The target was RNA 2',3'-cyclic phosphodiesterase from Bernardetia, or possibly one domain of it.

Target sequence: MTPPLQKTSRLFIAIPLPQFLKEALQECQEWLSSYPEMKVIKNWVETSKMHITLHFLGDVSHQKISQIQEIVNQIAKEFPLTLTMKDFGTFRNNELPHVLWVGIDKNEALANLHEKLAQKLEAIDLEIENSENYNPHVTLAYIRTNDEAKKAIKERLKKILVGEIGVWDSNEIELISSTQTQEGSVYKVIS

Starting binder sequence: MVIGRKSKASAEEVKEALEENGIKAEVKPVDKNSVVIVIREGEKEELEKMQKKILEILRELNQ

Modelled complex:
Amino acid sequence: MTPPLQKTSRLFIAIPLPQFLKEALQECQEWLSSYPEMKVIKNWVETSKMHITLHFLGDVSHQKISQIQEIVNQIAKEFPLTLTMKDFGTFRNNELPHVLWVGIDKNEALANLHEKLAQKLEAIDLEIENSENYNPHVTLAYIRTNDEAKKAIKERLKKILVGEIGVWDSNEIELISSTQTQEGSVYKVIS
Amino acid sequence: MVIGRKSKASAEEVKEALEENGIKAEVKPVDKNSVVIVIREGEKEELEKMQKKILEILRELNQ
């Protein structure tokens, strides 16, 4: 007998940001958006949604949520981590930028935690997409425009230094659900 | 260039210390214990040197 279709939620696990870094990142967005080449960027990430993703889980059965919460609670015991946020980068298609982000400086404890979390999630039969070569970052904007405008953005970015935006002790790890609405994604922290 | 830091020194004190060292910057308070420093102009190499100097000034000011 096949069990009935189960309810799912789209989940991810993330490190939240302290308020002063969200303020610094908002200043960075304001500064970058003032350049003529950047005026075409309409999808600047709201500060309330800024985070460092550890793992995207995709659509997850509600039956697994308590197991995932227990894993997240176990991993939370390895905090605090001292993290450094600096420099920016892009994810590119055909050498043209489509995501603009700020990086988290190399941190062995964070990389080990990311791998340990993946192993625990796989042990409860969650498929974890591409955990190799983890690139921790905070997304600033999605770049959705024509190729000519993307080339202009790319050339502007070569001339800009974002800097070492912050150094802090991160104390928390969160399990977050994402719901798509007509007005965009809505994030909810699962207790 | 944007630099955010926890700071017991006020944004006004930070701005004065930067000016005494020849650095012109916007300094914004963020809550009681943090500042954000913004420098909008400069060549990348010059900004890298300035960042190191700013971080040193902040460390000394907050000892």
């Amino acid at each position: 007998m096949t069990p009935p279709l189960q309810k799912t939620s789209r989940l991810f696990i993330a490190i939240p940001l302290p308020q002063f870094l969200k303020e610094a990142l908002q200043e960075c967005q304001e500064w970058l958006s003032s350049y003529p080449e950047m005026k075409v960027i309409k999808n600047w990430v709201e500060t309330s949604k800024m985070h460092i993703t550890l793992h995207f889980l995709g659509d997850v059965s509600h039956q697994k949520i308590s197991q995932i919460q227990e894993i997240v609670n176990q991993i939370a015991k390895e905090f605090p981590l001292t993290l450094t946020m600096k420099d920016f980068g892009t994810f590119r298609n055909n050498e043209l930028p489509h995501v603009l982000w700020v990086g988290i400086d190399k941190n062995e404890a964070l990389a080990n935690l990311h791998e340990k979390l993946a192993q625990k999630l796989e042990a409860i039969d969650l498929e974890i997409e591409n955990s190799e070569n983890y690139n921790p970052h905070v997304t600033l904007a999605y770049i959705r425009t024509n190729d000519e405008a993307k080339k202009a953005i790319k050339e502007r970015l070569k001339k800009i230094l974002v800097g070492e935006i912050g150094v802090w002790d991160s104390n928390e790890i969160e399990l977050i659900s994402s719901t798509q609405t007509q007005e965009g994604s809505v994030y909810k922290v699962i207790s | 260039m944007v630099i955010g830091r926890k700071s017991k020194a006020s944004a006004e004190e930070v701005k004065e210390a930067l000016e005494e060292n020849g650095i012109k910057a916007e300094v914004k308070p963020v809550d009681k214990n943090s500042v954000v420093i913004v420098i909008r102009e400069g060549e990348k190499e010059e900004l890298e040197k300035m960042q190191k100097k700013i971080l040193e000034i902040l460390r000394e000011l907050n000892q």

All structures and binding outcomes described here were predicted by computation, and none was measured.

## Variant 1: V2L/R40W

After V2L/R40W, the binder was predicted to bind more loosely than the starting design, which remained the reference. In the binder's first strand, V2 had rested against target A24 and C28. The longer L2 kept C28, left A24, reached W31 and I165, and formed backbone hydrogen bonds with target L161 and G163. Binder W40, like the loop arginine before it, lay against target W31. Elsewhere, binder R5, E48 and Q51 lost contact with target G166, L161 and G163, respectively, which may have outweighed the gains.

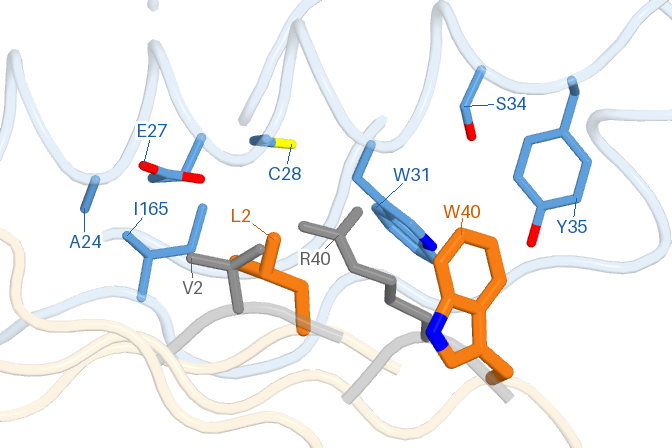
V2L/R40W near target A24, C28, W31 and I165, with old side chains in gray, new ones in orange and target residues in blue. Dashes in these pictures mark polar contacts in a single prediction; the discussion ignores those that don't recur across predictions.

## Variant 2: V36M/E48R

With V36M/E48R present, the binder's predicted hold on the target loosened sharply. In the reference, V36 in the third strand met target A24, and E48 in the second helix met target L161. The variant could not be placed reliably on the target, so its contacts were unknown. Methionine may have been too long for the space beside A24, but the charge reversal at position 48 could also have been responsible.

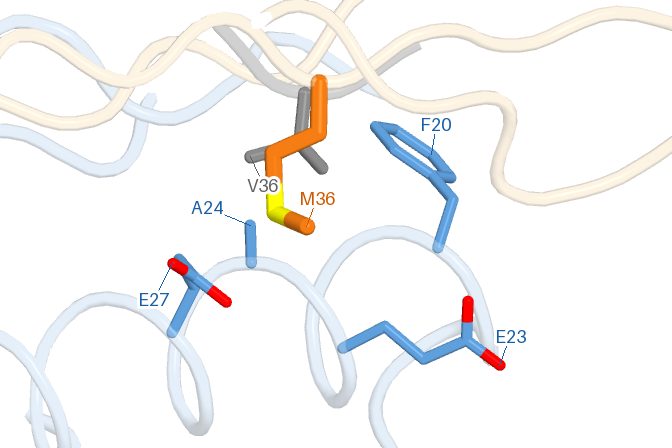
V36M beside target F20, E23, A24 and E27.

## Variant 3: G4A

The sequence containing G4A was predicted to bind the target more tightly and became the reference. G4, in the binder's first strand, had contributed only backbone hydrogen bonding to target I165. A4 preserved this strand pairing and added contact with target F20. The new methyl group probably filled a small hydrophobic space beside the aromatic ring, and alanine may also have made the strand less flexible.

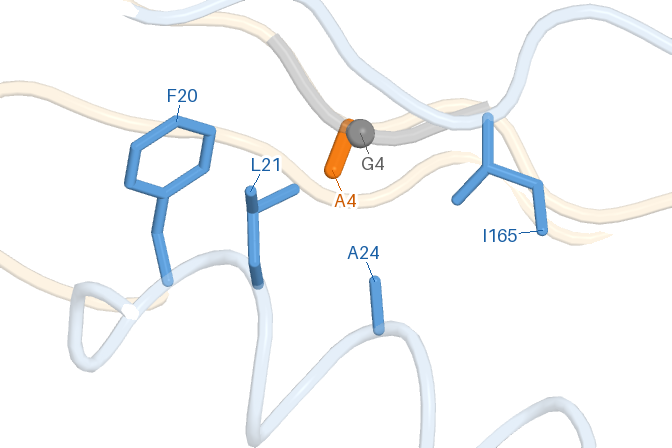
G4A among target F20, L21, A24 and I165.

## Variant 4: V2I/R5I/E26P

The V2I/R5I/E26P variant lost much of its predicted affinity and was discarded. In the reference, binder V2 touched target A24, C28 and W31. Binder R5 formed a salt bridge with target E164, hydrogen-bonded to the I165 backbone and lay against G166, while binder E26 had no persistent contact. No dependable bound structure emerged for the variant. Isoleucine cannot supply arginine's polar interactions, and proline may have distorted the binder's second strand, but the effects were not separable.

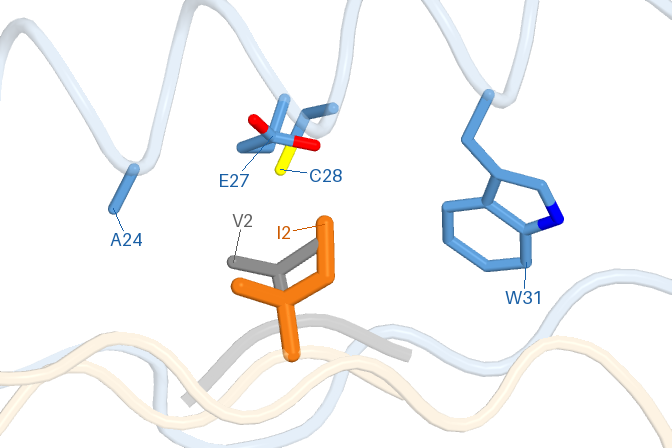
V2I near target A24, E27, C28 and W31.

## Variant 5: S7I/K32G/M50A

After S7I/K32G/M50A, the binder was expected to bind more tightly, and all three changes joined G4A in the reference. Binder positions 7 and 32 lay in loops and position 50 in the second helix. None engaged the target consistently before or after, so the contacts did not explain the gain. An effect on the binder's own fold was possible.

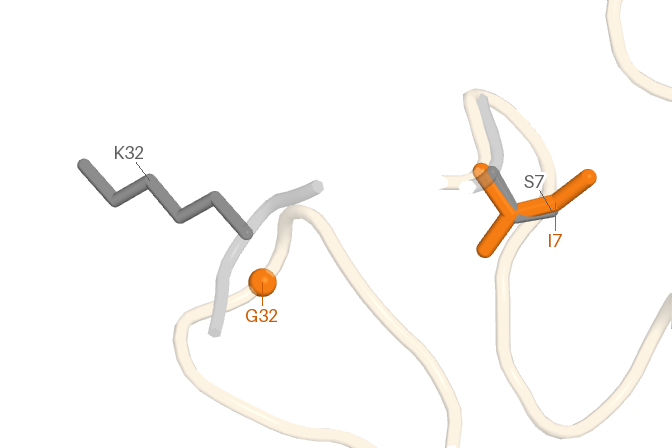
S7I and K32G, with no target residue close enough to be drawn.

## Variant 6: V2T/E48H/L55I

With V2T/E48H/L55I present, the predicted hold on the target stayed about the same, and the reference was retained. Binder V2 had contacted target A24, E27 and C28. T2, similar in shape but polar, kept A24 and formed hydrogen bonds with target W31 and the V162 backbone. Binder H48 preserved contact with target L161, and I55 sat more closely against target E164 than L55 had. Binder R40, however, lost its backbone hydrogen bond to target W31. Gains and losses may have cancelled.

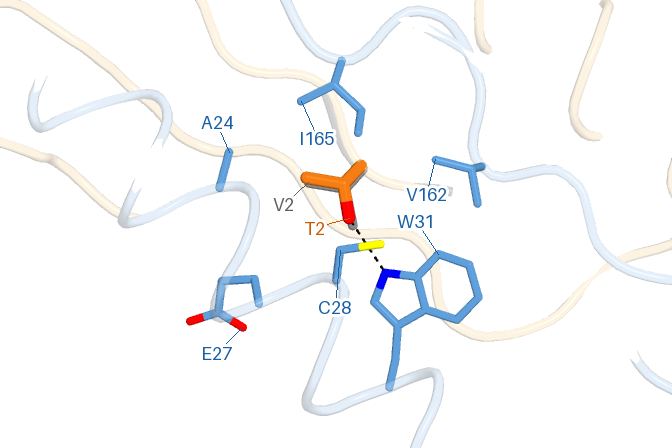
V2T near target A24, E27, C28, W31 and V162.

## Variant 7: A4G/K44S/E48D

The sequence containing A4G/K44S/E48D was predicted to bind more loosely and was not kept. Each change shortened a binder side chain. G4 still paired with target I165 but lost F20, undoing the earlier gain. In the second helix, S44 reached only target L161, whereas lysine had also reached I160, and D48 lost the glutamate's contact with L161. The backbone hydrogen bond from binder R40 to target W31 also disappeared. Reduced coverage of the target's hydrophobic residues was a plausible cause.

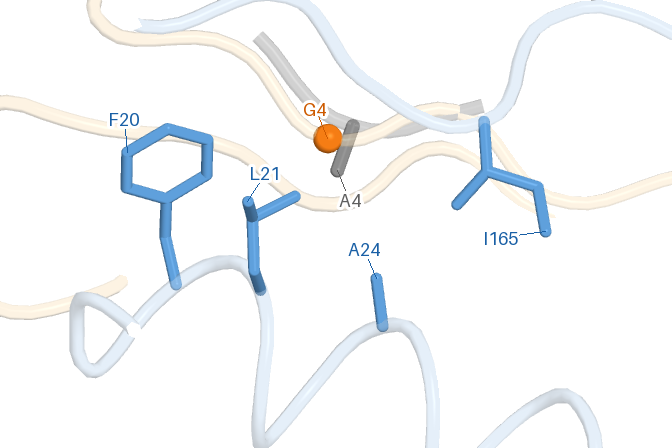
A4G beside target F20, L21, A24 and I165.

## Variant 8: R5K/S34A/L55M

The R5K/S34A/L55M variant lost predicted affinity and was set aside. Despite its positive charge, binder K5 reproduced none of the arginine's interactions with target E164, I165 and G166, and only grazed F20. Binder A34 met target F20 as serine had, and M55 remained as marginal at target E164 as leucine. The contacts therefore pointed to position 5, where arginine's broad guanidinium group may matter beyond its charge, although R5K was not tested alone.

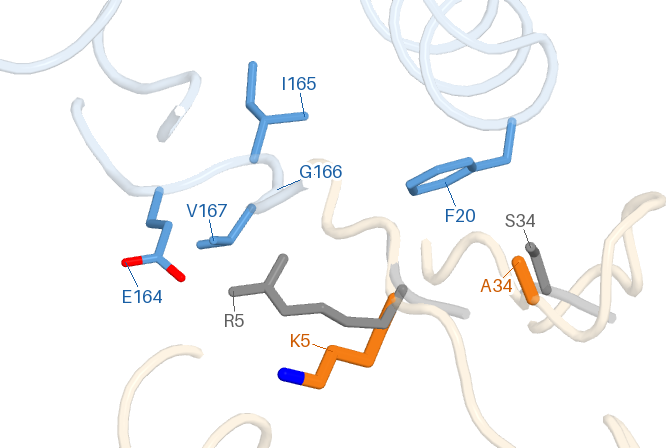
R5K and S34A with target F20, E164, I165, G166 and V167.

## Variant 9: V2N/L47N

After V2N/L47N, the binder was predicted to bind far more loosely, leaving the reference unchanged. Binder N2 kept the valine's contact with target C28, but exchanged its packing against A24 and E27 for hydrogen bonds to the backbones of A24 and V162. Binder M1 also reached target V162. In the second helix, L47 had lain against target L161, which N47 scarcely reached. Because a polar threonine had been tolerated at position 2, loss of this leucine pairing was an attractive explanation, though asparagine may have fitted poorly at both sites.

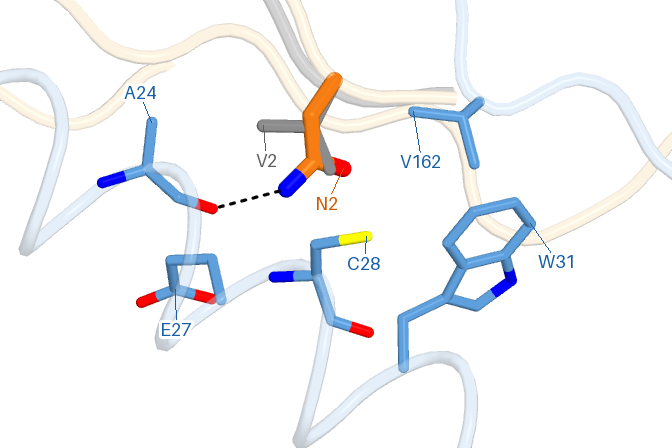
V2N near target A24, E27, C28, W31 and V162.

## Variant 10: A4G/Q51L

With A4G/Q51L present, the modelled hold on the target loosened, and neither change was adopted. Binder G4 again kept its pairing with target I165 but lost F20. In the second helix, Q51 had contacted target G163 and hydrogen-bonded to the E164 backbone. L51, lacking the amide, only brushed these residues. Binder R5 also lost its hydrogen bond to the target I165 backbone. New contacts between binder M1 and target L161, V162 and G163 apparently did not compensate.

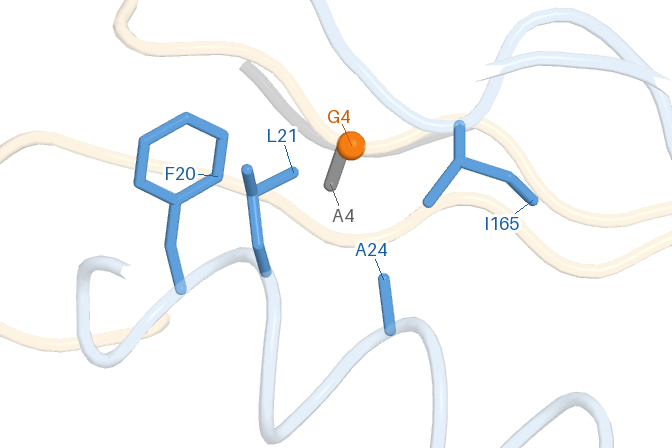
A4G with target F20, L21, A24 and I165.

## Variant 11: V38R/R40L

The sequence containing V38R/R40L was computed to bind more loosely and was dropped. Binder R40 had formed a salt bridge with target E27 and engaged W31 through both packing and a backbone hydrogen bond. L40 made no lasting contact. In the third strand, R38 replaced the valine's packing against target E27 with a salt bridge and reached W31. Binder K28 gained a salt bridge to target E23 but lost its packing against E27, and binder Q51 lost its hydrogen bond to target E164. The relocated arginine thus appeared to be an incomplete substitute.

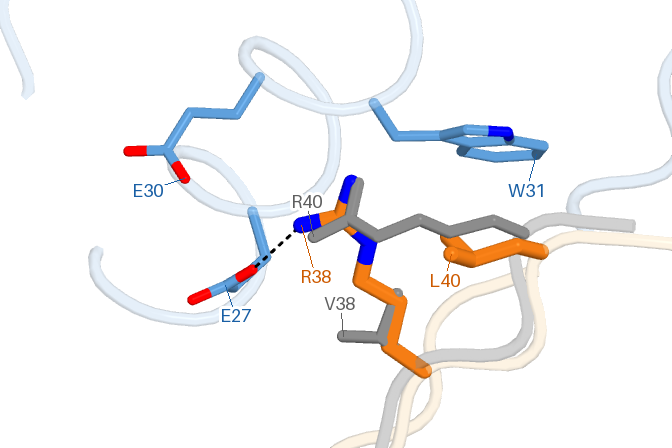
V38R/R40L near target E27, E30 and W31.

## Variant 12: D31E

The D31E variant roughly kept its predicted affinity and did not replace the reference. In a binder loop, D31 had only skimmed target Q19. The longer E31 lay against Q19 and formed a backbone hydrogen bond with target E23, but also brought its negative charge close to that glutamate. Binder V2 meanwhile traded target E27 for W31. Repulsion may have offset the added contact.

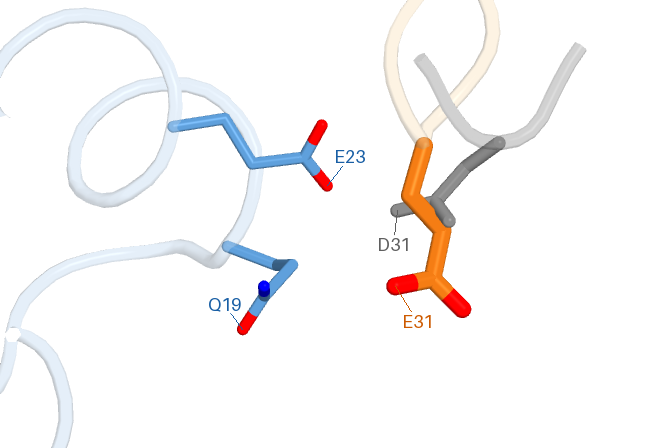
D31E beside target Q19 and E23.

## Variant 13: K28Y/D31N/V38Y

After K28Y/D31N/V38Y, the binder was expected to bind much more loosely, and the reference stood. Binder K28, in the second strand, had lain along target E27 and formed a salt bridge with it. Binder V38 had also contacted E27, while D31 was marginal at target Q19. The variant's position on the target was too uncertain to assign contacts. Removing the positive charge and crowding bulky rings around E27 could each have contributed.

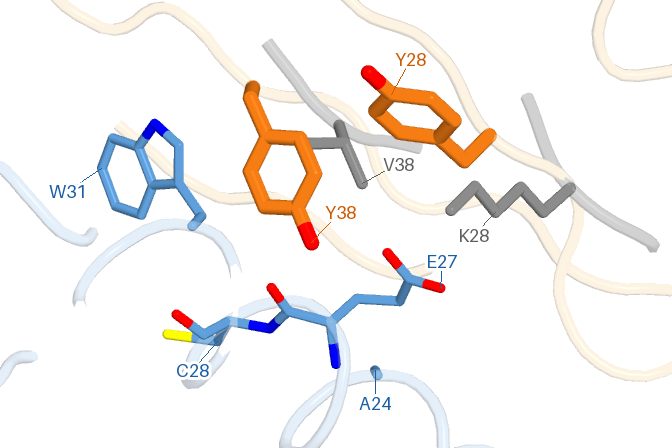
K28Y and V38Y near target A24, E27, C28 and W31.

## Variant 14: K28D

With K28D present, the expected hold on the target loosened, so lysine was retained. The binder lost both its packing and its salt bridge between position 28 and target E27, and the aspartate placed a negative charge near that glutamate. This isolated change suggested that charge complementarity mattered here, although the shorter side chain may also have played a part.

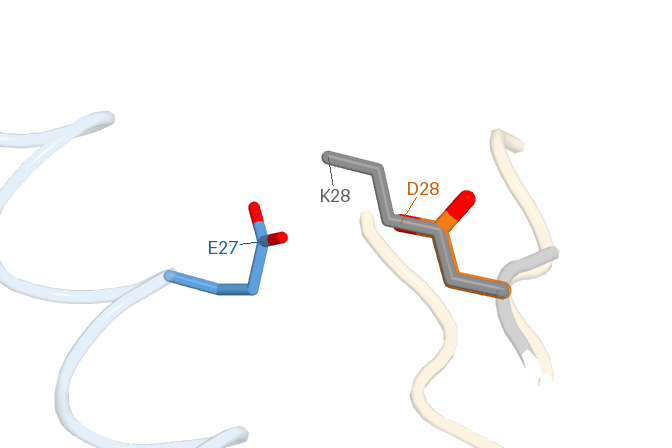
K28D facing target E27.

## Variant 15: K28E/V30Q

The sequence containing K28E/V30Q was predicted to bind far more loosely and was not carried forward. Binder E28, like D28, replaced the salt bridge to target E27 with a like-charge pairing. In the same strand, V30 had touched target F20 and E23, whereas Q30 kept only E23. Binder V36 also lost contact with target E27. The drop exceeded that for K28D, consistent with an added cost of uncovering F20, though the two acidic residues need not have behaved identically.

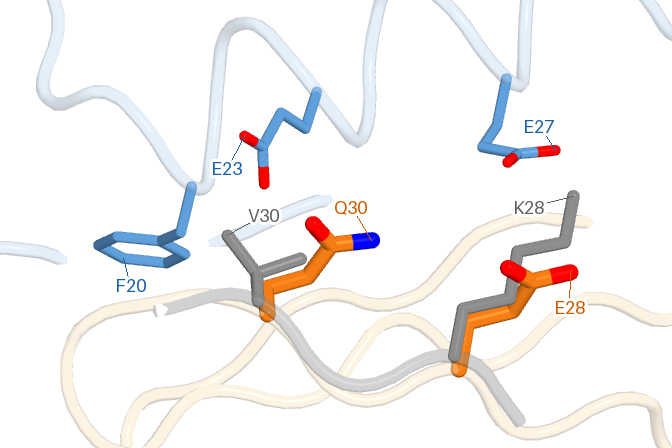
K28E/V30Q with target F20, E23 and E27.

## Variant 16: P29G/K44L

The P29G/K44L variant gained predicted affinity and became the reference. Binder L44 kept the lysine's contacts with target I160 and L161 and added K159. Leucine plausibly suited this partly hydrophobic patch and removed a positive charge near target K159. Neither proline nor glycine at binder position 29 engaged the target consistently, but its neighbor K28 gained a salt bridge to target E23 while losing its packing against E27. Removing proline may have let the second strand adjust, so either change could have contributed.

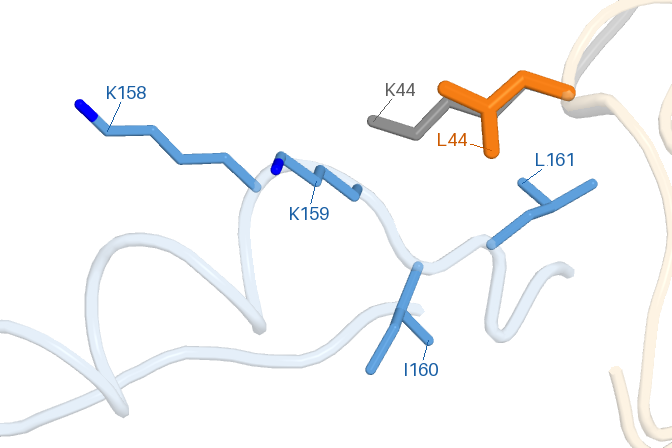
K44L beside target K158, K159, I160 and L161.

## Variant 17: R5I

After R5I, the binder was predicted to bind more loosely, and arginine was retained. Binder I5 made only glancing contact with target F20, giving up the salt bridge to E164, the hydrogen bond to the I165 backbone and the contact with G166. Binder V30 gained target Q19, but L44 lost target I160 and Q51 lost its hydrogen bond to target E164. This single change supported the inference that R5 helped anchor the binder along the target's strand.

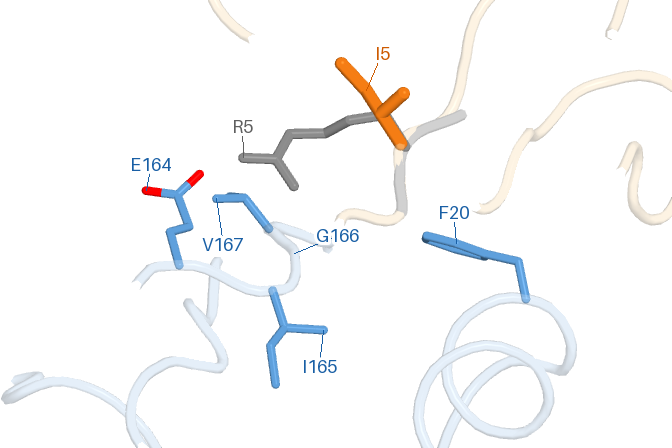
R5I near target F20, E164, I165, G166 and V167.

## Final design and target preferences

The best design carried G4A/S7I/P29G/K32G/K44L/M50A. It was predicted to bind far better than the starting design, and its interface was modelled with confidence.

Final binder sequence: MVIARKIKASAEEVKEALEENGIKAEVKGVDGNSVVIVIREGELEELEKAQKKILEILRELNQ

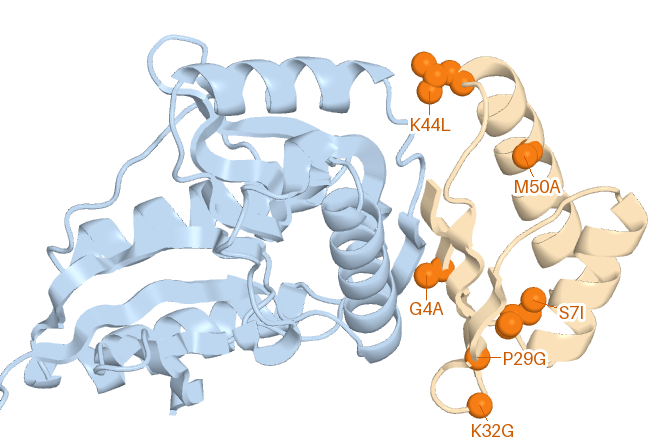
The whole final complex, with the target in pale blue, the binder in pale orange and side chains differing from the start as orange spheres.

The predictions favored a binder strand paired with target I165, carrying alanine at position 4 to reach target F20 and arginine at position 5 to engage target E164 through G166. Binder K6, V30 and S34 also covered F20, while the compact V2 and V36 met target A24. Threonine at position 2 was tolerated in one combination.

Opposite the target's acidic E23 and E27, the predictions favored positive charge, supplied by binder K28 and R40. R40 also engaged target W31, and binder V38 lay against E27. On the binder's second helix, they favored leucines at positions 44 and 47 against the target loop around L161, and glutamine at position 51 to hydrogen-bond with the target E164 backbone.

Single changes argued most directly against glycine at binder position 4, isoleucine at 5 and aspartate at 28. Combined changes gave less certain grounds to avoid lysine at 5, larger side chains at 2, 36 and 38, polar replacements at 30 and 47, serine at 44, and the loss of R40 or Q51.